# Fitting a nanobody to an acidic patch on a Streptomyces carrier protein

Carboxylates are costly to pull out of water, and this site on a carrier domain-containing protein from Streptomyces mixes them with leucines and tyrosines. A nanobody must cover the greasy groups without stranding the charged ones.

Target sequence: MSSSAARGSGSDVDRIVTGHWRDTLQLDDDYEDYTFYELGGTSLTAAQLVLTLGRELGCRISVQAVADNPTLRQFRAHVLSIAAQAGA

Starting nanobody: QVQLQESGGGLVQAGGSLRLSCAVSGSTVSTLIMDWYRQAPGKQRELVASLFLGGGTRYADSVKGRFTITRDNAKNTVYLQMNSLKPEDTAVYYCHALRVRRVPPGTSRDYWGQGTQVTVSS

The two are predicted to dock like this:
Amino acid sequence: MSSSAARGSGSDVDRIVTGHWRDTLQLDDDYEDYTFYELGGTSLTAAQLVLTLGRELGCRISVQAVADNPTLRQFRAHVLSIAAQAGA
Amino acid sequence: QVQLQESGGGLVQAGGSLRLSCAVSGSTVSTLIMDWYRQAPGKQRELVASLFLGGGTRYADSVKGRFTITRDNAKNTVYLQMNSLKPEDTAVYYCHALRVRRVPPGTSRDYWGQGTQVTVSS
Repeated sequence: MSSSAARGSGSDVDRIVTGHWRDTLQLDDDYEDYTFYELGGTSLTAAQLVLTLGRELGCRISVQAVADNPTLRQFRAHVLSIAAQAGA
Repeated sequence: QVQLQESGGGLVQAGGSLRLSCAVSGSTVSTLIMDWYRQAPGKQRELVASLFLGGGTRYADSVKGRFTITRDNAKNTVYLQMNSLKPEDTAVYYCHALRVRRVPPGTSRDYWGQGTQVTVSS
């Protein structure tokens, strides 16, 4: 059974972003107020993260979004805004 | 099991310099966020400097420009170079490590050294 587009609530977006952030950085917790780069992220892994999220959420997310919103707290809020505008 | 051992503390005159060392065993230092904290008598422990996984650093405002945190991966050791020392820098200095990578349940995330005394005389 696949996930339906109708379940794209704000809490689902937050969970998806948090999951991929943690998986990309191999984290055992959110560490919400450290930056992506402080936690060992690179330009390459930032690009992989936004590409993965863009495909899953059905919206375009630029790598600049990580640079401008470098903590999970900031980035999650920003992606939620993008996803809401794209048609949620 | 991660263990941290500080050294390099002592008595120094104001304006002088000291270098603290924190030898790390039980883990590779570059996989940890490494911090120096200090605690002066009657005060809360405060963060002094951090060295992050990507090599970035942060400093408390009170020590910016005077203190430098560095890492020597070959020696598995972190340093705090303290220049232009003031009496206000007198404290016990603690090395701290934070493990952020996934580990089995029950494994500690925080590790503390025993501390080393720095005393700056006027």

All structures and binding outcomes here are computed predictions, not measurements. Numbering runs sequentially along each chain, not by an antibody scheme. Mutations are always in the binder, and each design builds on the running best, initially the starting nanobody.

## Phenylalanine 52 to serine, glycine 54 to glutamine

In CDR2, Phe52 rests against target Tyr34 and Glu38, while Gly54 grazes target Tyr37, Glu38 and Gly40. In this variant, predicted recognition of the target is far poorer.

Gln54 hydrogen-bonds to the target's Gly40 backbone, but Ser52 loses target Tyr34. Either lost aromatic packing or lost glycine flexibility could be responsible.

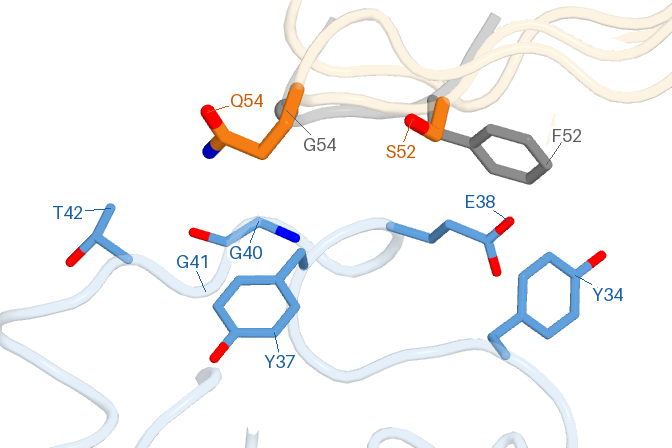
Phenylalanine 52 to serine and glycine 54 to glutamine (old side chains gray, new orange), with target Tyr34, Tyr37, Glu38 and Gly40 (blue). Each close-up shows one of several predicted models, with close polar atoms joined by dashes; only those that persist from model to model count as bonds in the text.

## Arginine 101 to tryptophan, arginine 109 to phenylalanine

In CDR3, Arg101 touches target Gln26 and hydrogen-bonds to the target's Leu25 backbone; Arg109 forms a salt bridge with target Asp28. By the model's reckoning, this variant is a weaker binder than the running best.

Trp101 only skims the surface, and Phe109 meets target Asp28 without balancing its charge. The lost polar bonds probably matter.

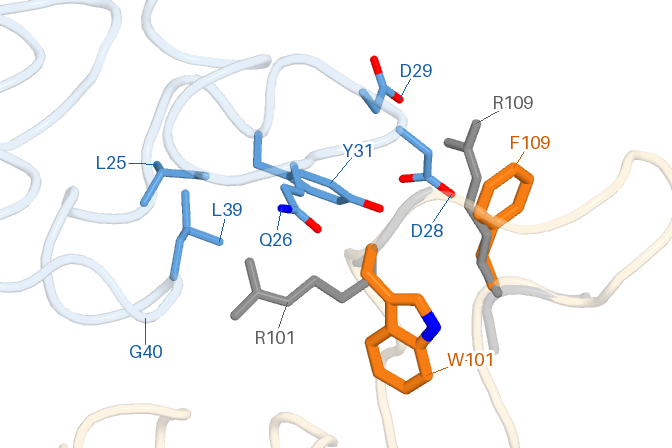
Arginine 101 to tryptophan and arginine 109 to phenylalanine, with target Leu25, Gln26 and Asp28.

## Phenylalanine 52 to arginine, valine 103 to arginine

Phe52 lies against target Tyr34 and Glu38; Val103, in CDR3, has no lasting contact. With both mutations, the design likely ranks above the running best as a binder, and both carry forward.

Arg52 keeps the packing and adds a salt bridge to target Glu38, while Arg103 pairs with target Asp28. Better charge matching is plausible, though neither mutation can take sole credit.

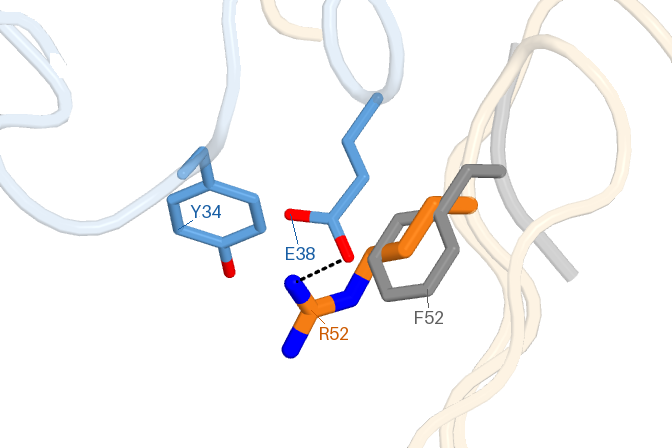
Phenylalanine 52 to arginine, with target Tyr34 and Glu38.

## Leucine 53 to phenylalanine, arginine 101 to glycine

Leu53, in CDR2, covers target Leu39 and Gly40 and shares a backbone hydrogen bond with target Glu38. Arg101 bonds to the target's Leu25 backbone. Predicted binding worsens sharply.

The nanobody shifts: Phe53 loses steady contact, Gly101 takes up a backbone bond to target Glu38, and binder Val100 loses its bond to target Asp28. A bulkier ring, a looser loop or both may unseat it.

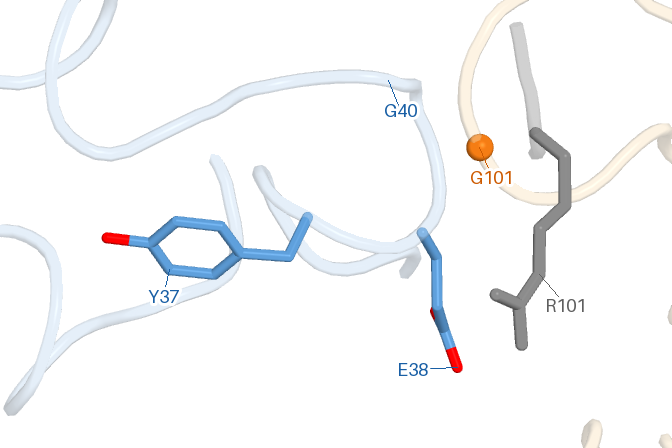
Arginine 101 to glycine, with the earlier binder overlaid on this variant's pose beside target Tyr37, Glu38 and Gly40.

## Leucine 98 to isoleucine, arginine 102 to asparagine

In CDR3, Leu98 brushes target Tyr31 and Tyr34. Arg102, although near the target's positive Arg22, pairs with its Asp23 and runs along its Gln26 to Asp28 stretch, hydrogen-bonding to the backbone. In this variant, modelled recognition is much poorer.

No reliable bound arrangement emerges. Losing arginine's reach and charge is a reasonable suspect, but isoleucine may contribute.

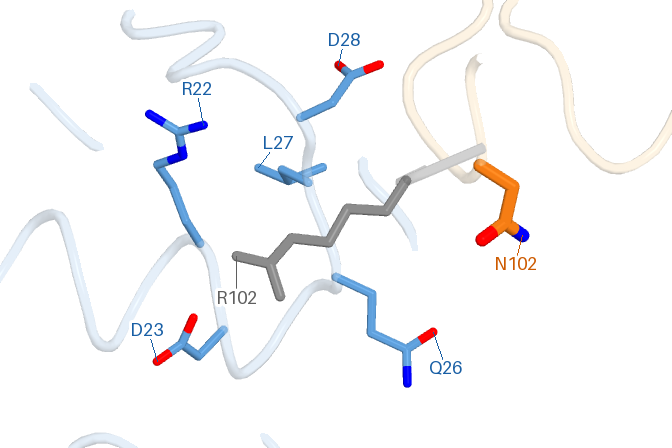
Arginine 102 to asparagine, with target Arg22, Asp23, Gln26, Leu27 and Asp28.

## Arginine 99 to asparagine

Arg99, in CDR3, makes only glancing contact with target Asp28 and Tyr31. The model rates this variant a stronger binder than the running best, so Asn99 stays.

Asn99 is equally peripheral, though binder Arg101 now settles against target Gln26. The contacts at position 99 do not explain the gain.

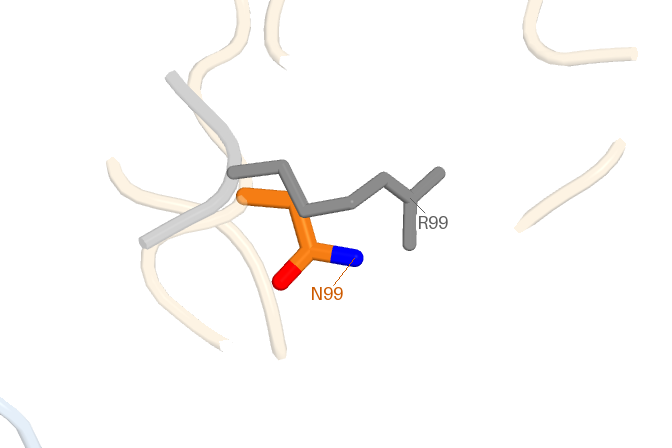
Arginine 99 to asparagine, with no target residue near enough to draw.

## Arginine 103 to phenylalanine, arginine 109 to tyrosine

Both arginines pair with target Asp28, and Arg109 now also pairs with target Asp29 and hydrogen-bonds to target Tyr31. With these mutations, the design likely ranks far below the running best.

The model cannot place it with confidence, perhaps because the target's acidic loop loses both positive partners.

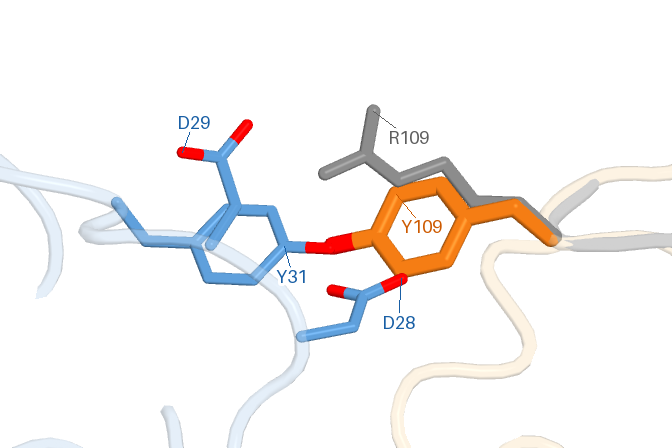
Arginine 109 to tyrosine, overlaid on the earlier pose beside target Asp28, Asp29 and Tyr31.

## Arginine 103 to lysine

Arg103 forms a salt bridge with target Asp28. Predicted binding with lysine holds, and the running best keeps arginine.

Lys103 makes the same bridge, suggesting that either positive group serves here.

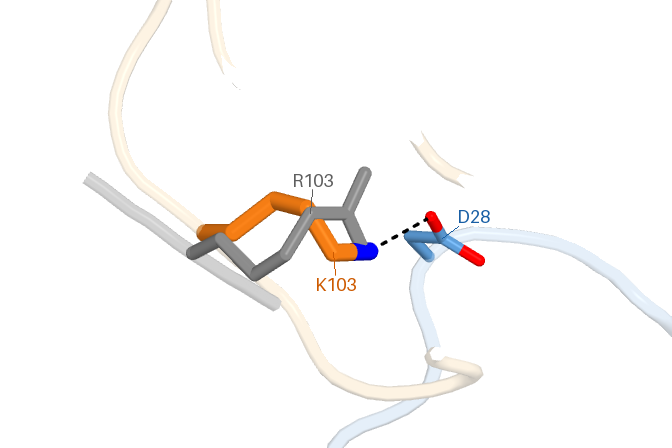
Arginine 103 to lysine, with target Asp28.

## Arginine 52 to tyrosine, valine 100 to tyrosine

Arg52 engages target Tyr34 and Glu38. Val100, in CDR3, nestles among target Leu27, Tyr31 and Leu39, its backbone bonded to that of target Asp28. In this variant, computed recognition is far poorer.

There is no dependable complex to inspect. Tyrosine may overfill valine's niche, and position 52 also loses its charge.

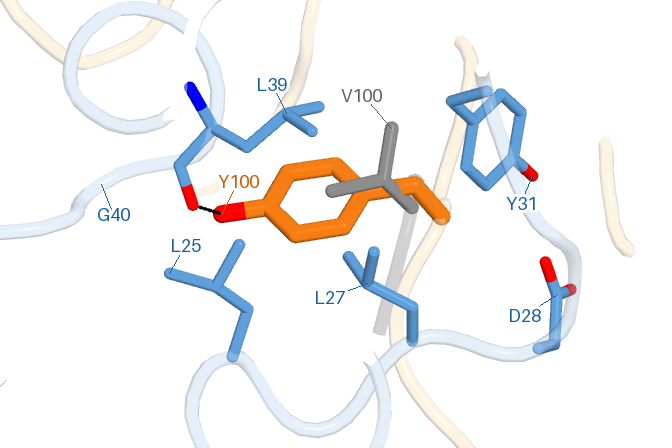
Valine 100 to tyrosine, with target Leu27, Asp28, Tyr31 and Leu39.

## Arginine 52 to serine

Arg52 leans on target Tyr34 while pairing with target Glu38. By the model's reckoning, the serine variant binds more weakly than the running best.

Ser52 still touches the glutamate but loses the salt bridge and the tyrosine contact. This isolated mutation suggests that length, charge or both count here.

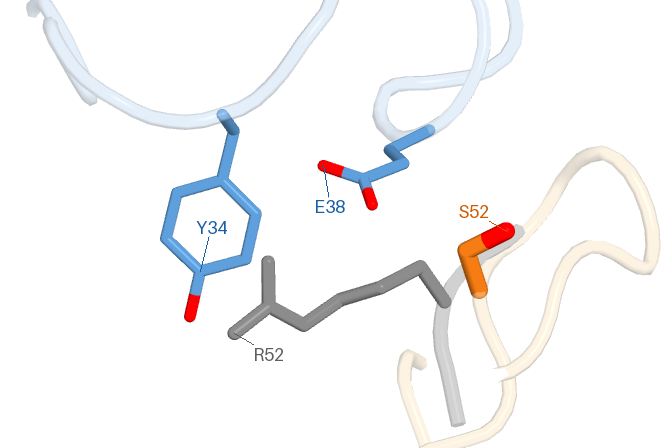
Arginine 52 to serine, with target Tyr34 and Glu38.

## Leucine 98 to phenylalanine, asparagine 99 to arginine

Leu98 lightly touches target Tyr31 and Tyr34, and Asn99 grazes target Asp28 and Tyr31. With this pair, the design is expected to rank far below the running best.

Phe98 presses on target Tyr31, Arg99 stays marginal, and binder Arg58 loses a hydrogen bond to the target's Asp33 backbone. Undoing the favorable asparagine probably costs something, and the ring may add strain.

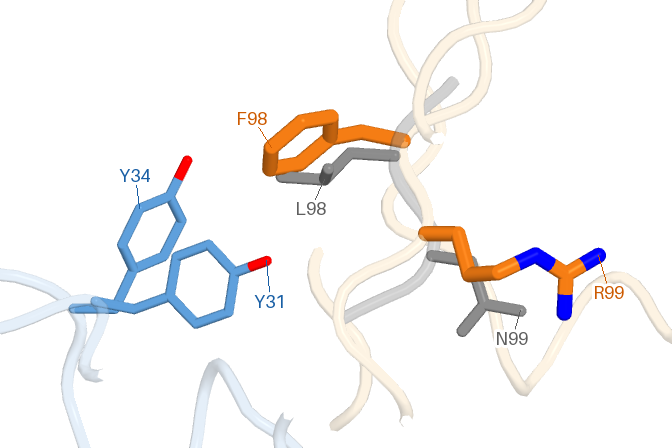
Leucine 98 to phenylalanine and asparagine 99 to arginine, with target Tyr31 and Tyr34.

## Arginine 52 to phenylalanine, arginine 103 to valine

These arginines pair with target Glu38 and Asp28, respectively. With the starting residues restored, predicted binding worsens.

Phe52 preserves the packing, but both salt bridges vanish, as does the one between binder Arg109 and target Asp29. The added charges appear useful with Asn99 present too.

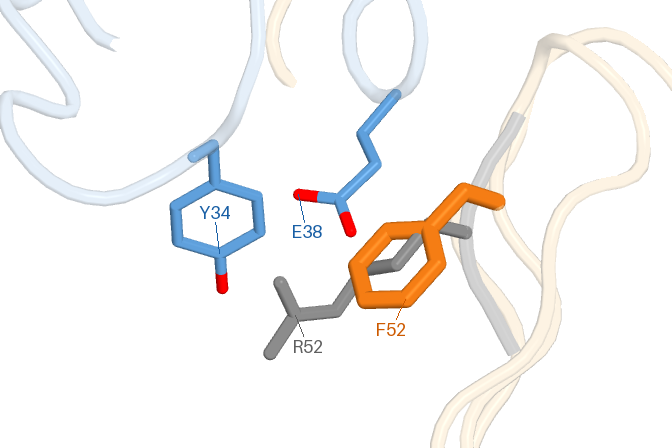
Arginine 52 to phenylalanine, with target Tyr34 and Glu38.

## Valine 100 to arginine, arginine 103 to phenylalanine

Val100 sits among target Leu27, Tyr31 and Leu39, while Arg103 pairs with target Asp28. In this variant, predicted recognition is much poorer.

The model finds no convincing placement. The pair plausibly forces charge into a greasy niche while removing it beside an acid, even though net charge is unchanged.

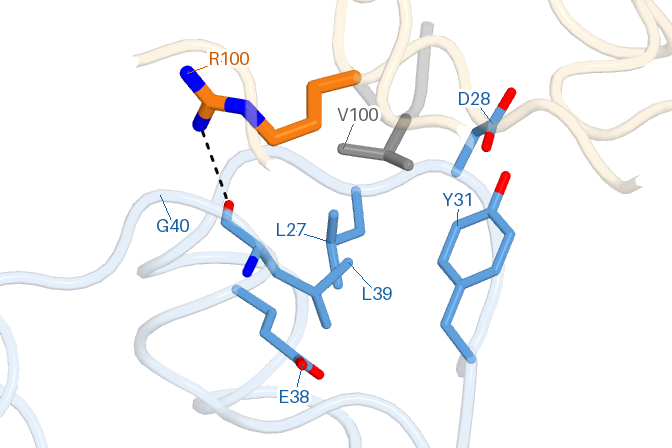
Valine 100 to arginine, with target Leu27, Asp28, Tyr31 and Leu39.

## Leucine 98 to lysine, arginine 109 to tyrosine

Leu98 skims target Tyr31 and Tyr34; Arg109 engages target Asp28, Asp29 and Tyr31. The model judges this variant a far weaker binder than the running best.

Lys98 lies against target Tyr31, and Tyr109 offers target Asp28 a hydrogen bond in place of salt bridges. That aspartate also loses its bonds to binder Val100 and Arg103, suggesting that the disturbance spreads through CDR3.

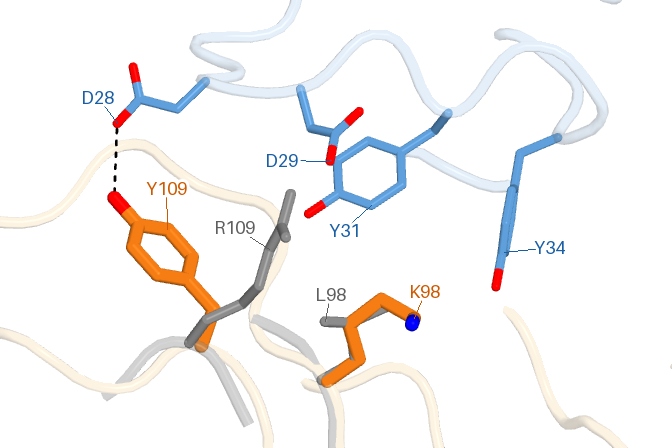
Leucine 98 to lysine and arginine 109 to tyrosine, with target Asp28, Asp29, Tyr31 and Tyr34.

## Leucine 32 to tyrosine, arginine 101 to phenylalanine

Leu32, in CDR1, has no persistent target contact, and Arg101 rests on target Gln26. With these mutations, the design likely ranks above the running best, and both are kept.

Phe101 spans target Gln26 and Leu27, while Tyr32 still has no steady partner. Added nonpolar packing may explain the gain, but an indirect contribution from Tyr32 remains possible.

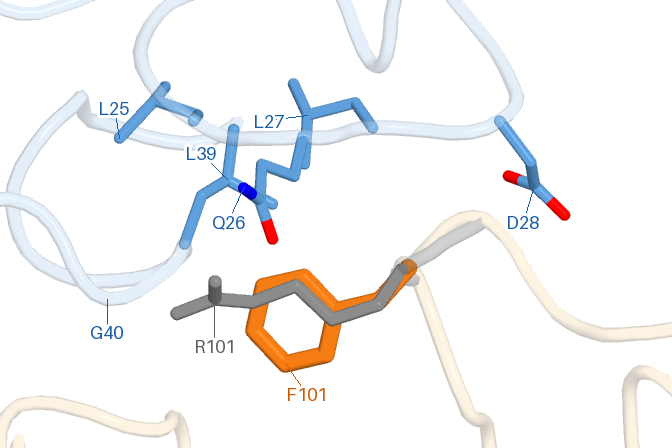
Arginine 101 to phenylalanine, with target Leu25, Gln26 and Leu27.

## Leucine 53 to alanine, glycine 54 to arginine

Leu53 covers target Leu39 and Gly40 and bonds to the target's Glu38 backbone; Gly54 brushes target Tyr37. Modelled binding worsens greatly.

Arg54 reaches target Gly40 and the Gly41 backbone, but Ala53 loses both the packing and the backbone bond. Leucine may be what holds that backbone in position, although replacing glycine could also distort the turn.

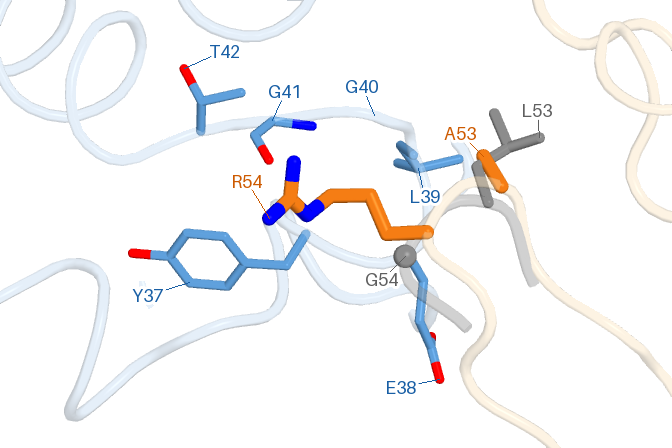
Leucine 53 to alanine and glycine 54 to arginine, with target Glu38, Leu39, Gly40 and Gly41.

## What this target wants from a binder

The best design overall carries Tyr32, Arg52, Asn99, Phe101 and Arg103. It is predicted to bind far better than the start, with a confidently modelled interface.

Final sequence: QVQLQESGGGLVQAGGSLRLSCAVSGSTVSTYIMDWYRQAPGKQRELVASLRLGGGTRYADSVKGRFTITRDNAKNTVYLQMNSLKPEDTAVYYCHALNVFRRPPGTSRDYWGQGTQVTVSS

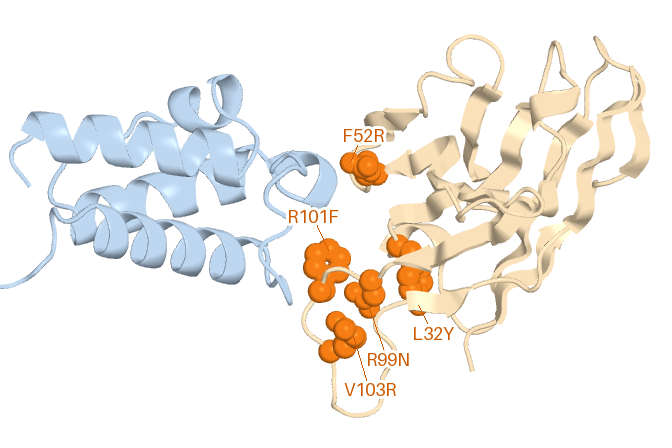
The final complex, with the target pale blue, the binder pale orange and side chains that differ from the start as orange spheres.

The predictions favor positive side chains facing the target's acids: binder Arg52 and Arg58 at Glu38, Arg102 at Asp23, arginine or lysine 103 at Asp28, and Arg109 at Asp28 and Asp29. Between these, they favor fitted nonpolar contacts, with binder Leu53 on target Leu39, Val100 in its niche and Phe101 on target Leu27. Binder Ile33 rests on target Tyr34 but, like Arg58, is never varied. Backbone hydrogen bonds from binder positions 53, 100 and 102 appear to align the loops, and asparagine is preferred to arginine at the peripheral position 99.

The predictions disfavor serine at binder position 52, along with designs that enlarge Val100, put aromatic rings at 103 or 109, or replace Leu53, Gly54, Leu98 or Arg102. Apart from the serine, those warnings come from paired mutations, so each position's share remains uncertain.